User: The target is an AbiTii domain-containing protein from Flavobacteriales.

Target sequence: MNYLKEIQTLKTELDIPLQKAKTLLEQTAGDIPAAIALYHQENITTIMAETECEYWEAESVYKRFNYNVEKAVKHIFSTSLTISVEDKRDTSERGMGYLVSALDTDLNNVSKRSIFIPIEDFDQYLLEDFKSVFPLYQPQWNKIEPHFNCTTSNVFDPTLCQKIITQLRQRTFTDDKVKIFIQKIIADVEEKLPTCGYIEVYGNI

Starting binder: GITLEDVKALARAFIEANKKQPNATVLYVNFRFYLRALPGVSQEDKKAMAYHRRTKEFKAFFEALVAKVHAE

Predicted complex (target, then binder):
Amino acid sequence: MNYLKEIQTLKTELDIPLQKAKTLLEQTAGDIPAAIALYHQENITTIMAETECEYWEAESVYKRFNYNVEKAVKHIFSTSLTISVEDKRDTSERGMGYLVSALDTDLNNVSKRSIFIPIEDFDQYLLEDFKSVFPLYQPQWNKIEPHFNCTTSNVFDPTLCQKIITQLRQRTFTDDKVKIFIQKIIADVEEKLPTCGYIEVYGNI
Amino acid sequence: GITLEDVKALARAFIEANKKQPNATVLYVNFRFYLRALPGVSQEDKKAMAYHRRTKEFKAFFEALVAKVHAE
């Protein structure tokens, strides 16, 4: 297929190399609006690959930062606070773990800043308490889920969060770093509870 | 347990089945979702697969294999 006019249009509209414009048009059979949409989808996917975030976060930040991949990636890396047993993780790359956010009753994120908990700390010290309330109705899927899922969204209403916090307070931790970690997690959740419909624990596994 | 070689084998099959996709980054992200969706895989095995997928060695392997398959 020869799309010479369409290639020039796409190059101008998106300010991209000729070969990229050609590839997009070949994939979309010369449909310029479809090629533009594909370009943006590929950029959102690039953000997901670099940050290990989900499509909705990548898309939201991409649009907010005027379709700029580099700015979107930089923003995503700068907006979460890591709470961990040991000091500081490299912030240039998001590791395996869980994001904790406050959602309103419509499931929109209302937190000023999500916290990130590394997988080793969450799985060792928190996972059993969060698993303990399943099977659990999950409003984002409109069904009862049998298990906590490390690859997606799990949401907990304030009553369940208080139950989990109570369980955590009753457990004995002998390591001072772990005690501080647990205290920080409880404090973050309790700060979110008065103004949220749910706490989301999202596994990026 | 799940090894790096196991995840490489899954990637070989996935890339061959999806080789019409010209964007290697799209293939890599789609492979992430493919692993999450595998039926009959425990959450522990999914964690092991995600661990291996995220390594520099695997990312280099994946990119090189996509390039090889696209050149054929």

Advisor: All structures and binding changes here are computational predictions, not measurements.

User: Binder Y51 touches target M96, while binder R54 salt-bridges target E52 and hydrogen-bonds to R94, G95 and N204. How would binding shift with Y51N and R54W?

Advisor: It would likely weaken. W54 lies against the same patch without those polar bonds, and N51 almost loses target M96. Either mutation could be responsible.

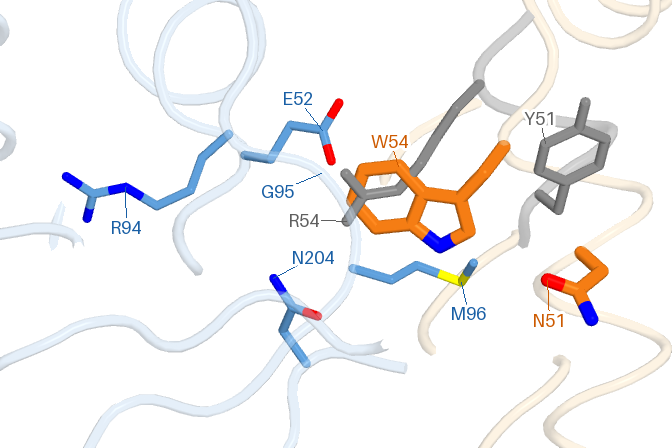
R54W and Y51N near target E52, M96 and N204, with old side chains gray, new ones orange and target residues blue. Throughout, dashed lines are the polar contacts of just the one model drawn; some don't hold up in repeat predictions, and the text doesn't count them.

User: Binder P22 rests on target Q27. Say whether P22L with R54F raises binding.

Advisor: It does, as predicted, and this mutant becomes the parent sequence. L22 only grazes target T23, while F54 covers target E52, G95 and M96. A ring may suit that patch, though neither mutation is isolated.

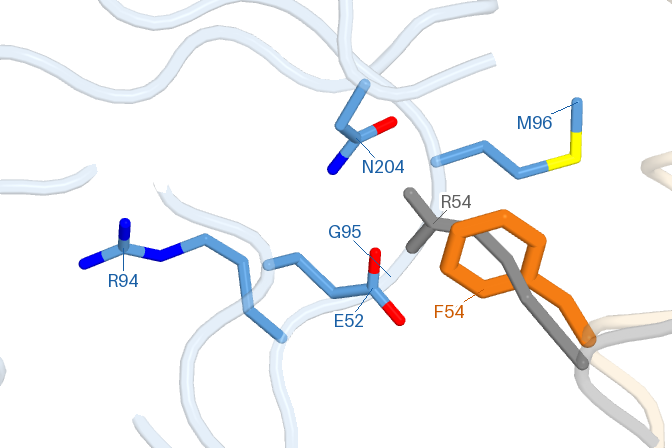
R54F beside target E52, G95 and M96.

User: Binder Q43 hydrogen-bonds to target C150's backbone. Say we combine Q43N with Y51F, beside target M96. Gain, loss, or no real change?

Advisor: A predicted loss. F51 keeps its contact, but N43 bonds to target F148's backbone instead, perhaps because it is shorter. The missing tyrosine hydroxyl could also matter.

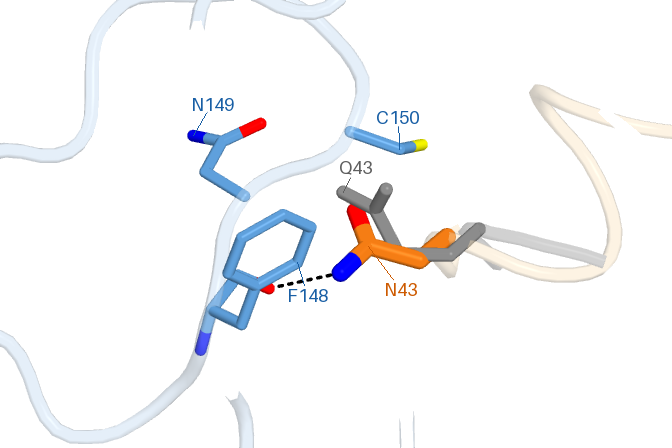
Q43N near target F148, N149 and C150.

User: Binder R32 salt-bridges target E52, and binder Y51 meets target M96. What would R32E and Y51T do?

Advisor: Binding would probably fall sharply, and no reliable pose emerges. A glutamate facing target E52 may be repelled, although Y51T could contribute.

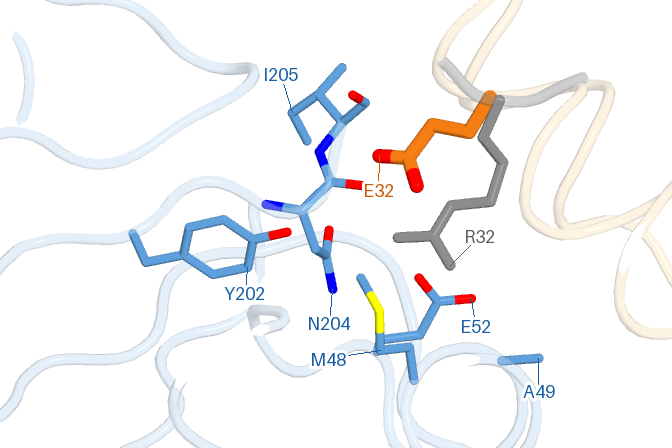
R32E overlaid on the parent sequence's pose, near target E52, Y202 and N204.

User: Binder R36 bonds to the backbone of target N204 and I205, and binder A50 nestles against target M96 and I205. Do R36P and A50S raise binding?

Advisor: They don't; predicted binding drops steeply, with no dependable placement of the binder. Proline may disrupt its helix, and serine brings a hydroxyl into a nonpolar spot.

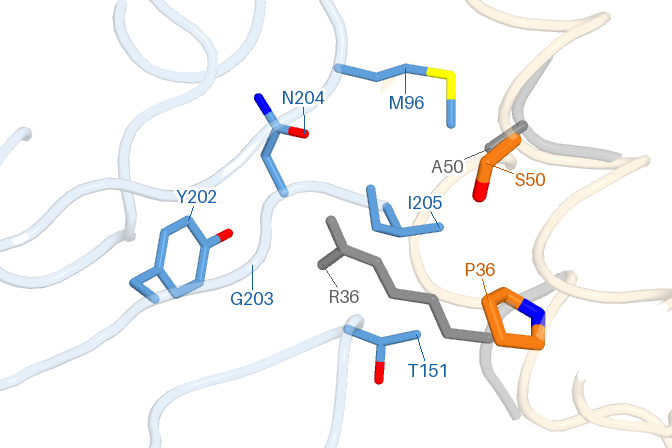
R36P and A50S overlaid on the parent sequence's pose, near target M96, T151 and I205.

User: Binder R36 also touches target T151, whereas binder K59 has no lasting partner. Gain, loss, or no real change for R36L with K59R?

Advisor: A large predicted loss. R59 forms salt bridges with target E52 and E93, and L36 still touches target T151. Leucine's side chain cannot hydrogen-bond to the target's C-terminal backbone, however, which may be the greater cost.

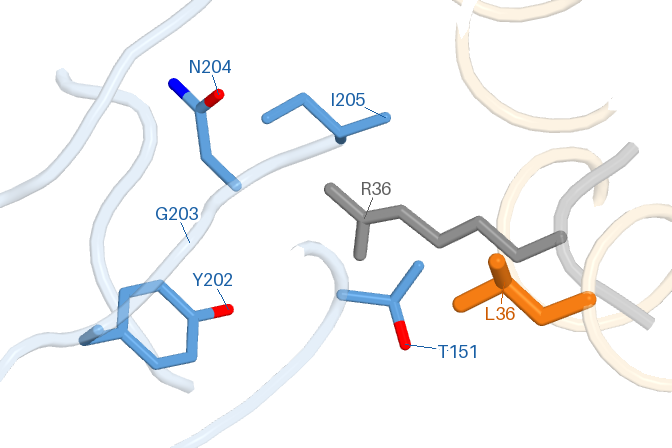
R36L near target T151, N204 and I205.

User: Binder Q21 brushes target Q27 and E42, and binder F54 covers target E52, G95 and M96. How would Q21R and F54E shift binding?

Advisor: It would likely weaken greatly. R21's backbone bonds to target Q27, but the new glutamate sits close to target E52. Repulsion and the missing ring are plausible causes.

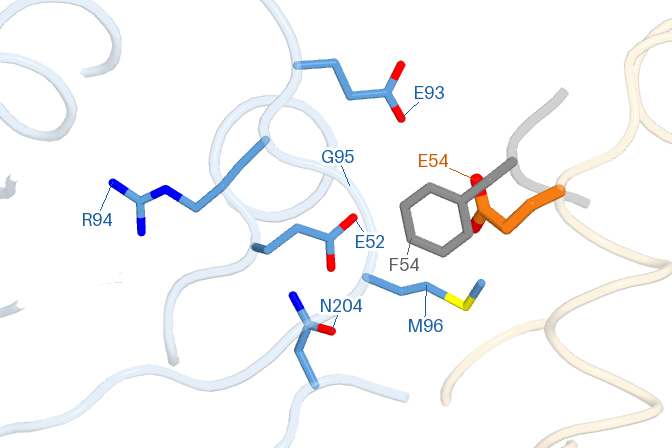
F54E near target E52, G95 and M96.

User: Binder K47 salt-bridges target D123 and lies along I119, C150 and I205; binder R53 skims target E52, N204 and I205. Say whether K47E with R53H raises binding.

Advisor: It doesn't; the mutant is predicted to bind far more weakly. H53 has no steady partner, and E47 loses lysine's contacts while facing target D123. That charge reversal is the likelier culprit.

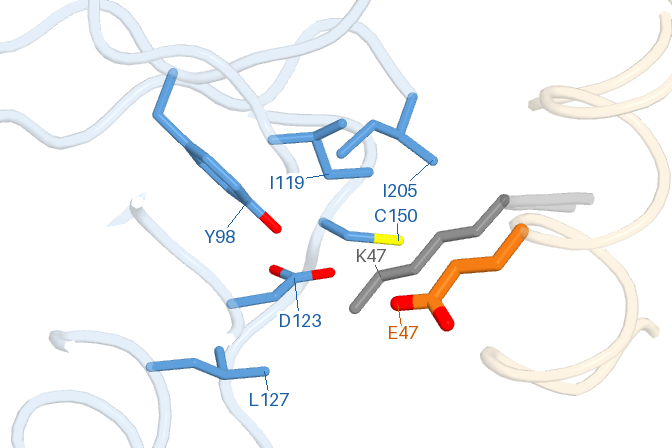
K47E near target I119, D123 and C150.

User: Binder K20 only grazes target Q27. Say we make K20R: gain, loss, or no real change?

Advisor: A computed loss. Arginine keeps the charge and the same faint touch, so the contacts don't explain it.

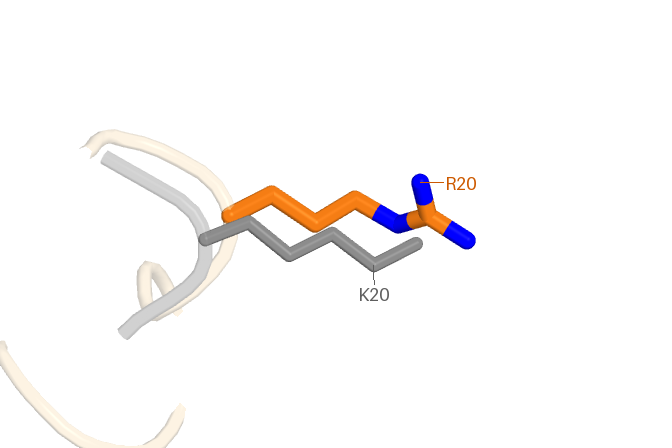
K20R, with no target residue close enough to draw.

User: Binder Y51 leans on target M96. How would binding respond to Y51R alone?

Advisor: It would probably strengthen, making this the parent sequence. R51 still meets target M96, and binder F54 now also reaches target N204. Arginine's long stem may replace the ring's contact, and its charge may suit the acidic surroundings, though it forms no salt bridge.

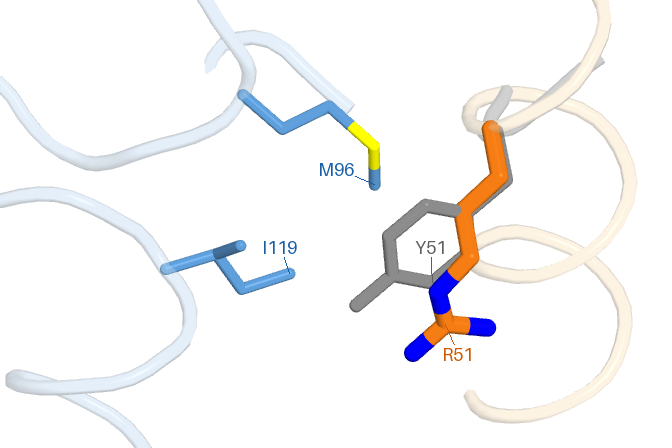
Y51R near target M96 and I119.

User: Binder F54 now touches target E52, G95, M96 and N204. Does F54Q raise binding?

Advisor: It doesn't; predicted binding is much lower. Q54 keeps target E52 and bonds to M96's backbone, but covers less of the patch. This single mutation suggests the ring's broad contact is worth more than a hydrogen bond.

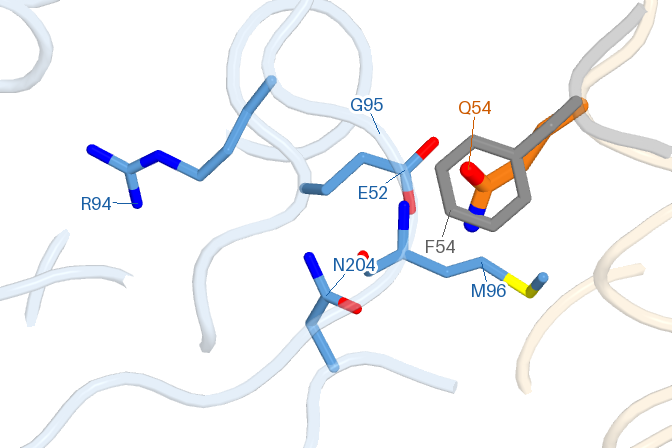
F54Q near target E52, M96 and N204.

User: Binder K46 lightly touches target T151 and I205. Gain, loss, or no real change with K46Y?

Advisor: A large predicted loss. Y46 presses against both and bonds to target I205's backbone, but binder R36 loses its bond to target Y202, and binder R53 its bridge to target E52. The bulky ring may unsettle its neighbours.

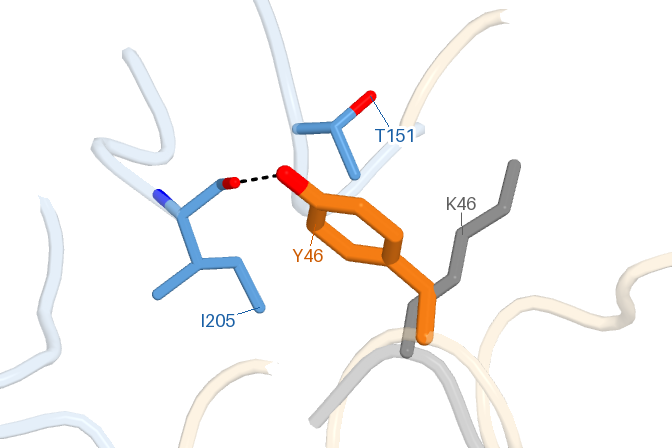
K46Y beside target T151 and I205.

User: Binder T25 contacts target T45 and T46, and binder F54 covers the patch around target M96. What would T25Q and F54R do to binding?

Advisor: It would likely weaken. Q25 hydrogen-bonds to target T46, and R54 regains its bridge to target E52, but binder N23 loses its bond to target E42. The result fits a preference for phenylalanine at 54, although T25Q may contribute.

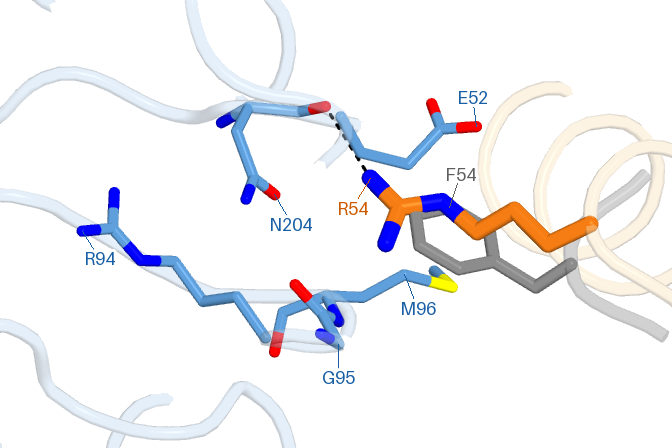
F54R near target E52, G95 and N204.

User: Binder N30 has no steady partner, while binder R36 touches target T151 and bonds to Y202, N204 and I205. Say whether N30Q with R36H raises binding.

Advisor: It does in the prediction, and both mutations enter the parent sequence. Q30 stays uninvolved, and H36 keeps target T151 and the backbone bond to I205. Binder R32 trades its bridge to target E52 for bonds to T151 and Y202. Histidine may leave it room while still hydrogen-bonding, as leucine cannot, but an indirect effect of N30Q is possible.

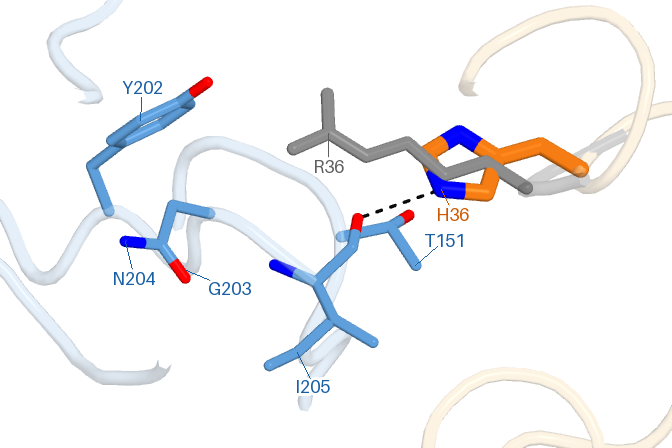
R36H near target T151, Y202 and I205.

User: Binder L65 makes no lasting target contact. Gain, loss, or no real change with L65E?

Advisor: No real change is predicted, so the parent sequence keeps leucine. E65 also stays clear of the target, which probably explains the tolerance.

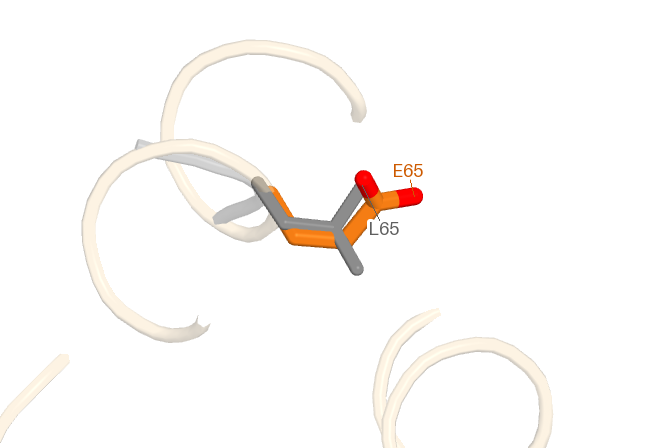
L65E, with no target residue near enough to show.

User: Binder Q21 skims target Q27 and E42, and binder Y28 has no steady contact. How would binding shift with Q21N and Y28W?

Advisor: It would probably weaken. N21's backbone bonds to target Q27, and W28 just brushes target A49 and E52. Binder L22, R32 and R53 each lose a contact, which may outweigh these small additions.

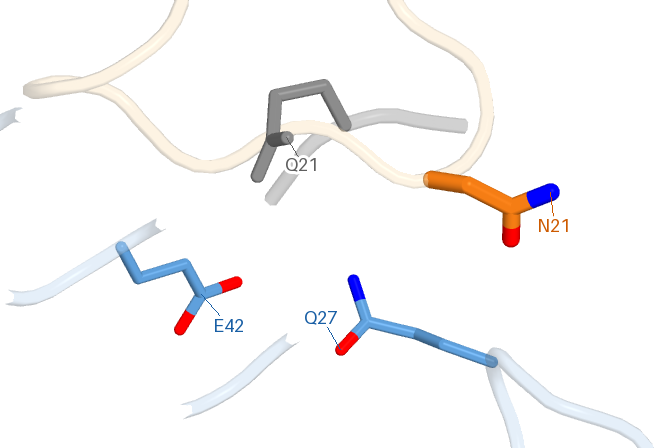
Q21N near target Q27 and E42.

User: Which design is best overall?

Advisor: The one carrying P22L, N30Q, R36H, Y51R and R54F. It has a confidently modelled interface and is predicted to bind far better than the start.

Its sequence is: GITLEDVKALARAFIEANKKQLNATVLYVQFRFYLHALPGVSQEDKKAMARHRFTKEFKAFFEALVAKVHAE

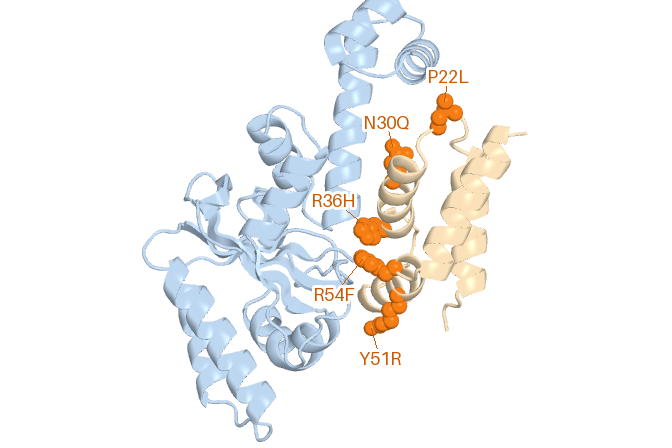
The final complex, with the target pale blue, the binder pale orange and side chains that differ from the start as orange spheres.

User: What does this target want from a binder?

Advisor: Around target M96, the predictions favor phenylalanine at binder position 54, arginine at 51 and a small alanine at 50. Near target T151 and the C-terminus, they favor hydrogen-bonding side chains: binder R32, H36 and Q43. Binder K47 supplies a positive charge for target D123, while binder N23, T25, V26 and V29 hold the target helix spanning E42 to A49.

They disfavor acids facing target E52 or D123, proline or leucine at binder 36, tyrosine at 46 and glutamine at 54, though several of these appear only alongside another mutation. Extra contacts alone do not ensure a predicted gain, especially when neighbouring residues lose theirs.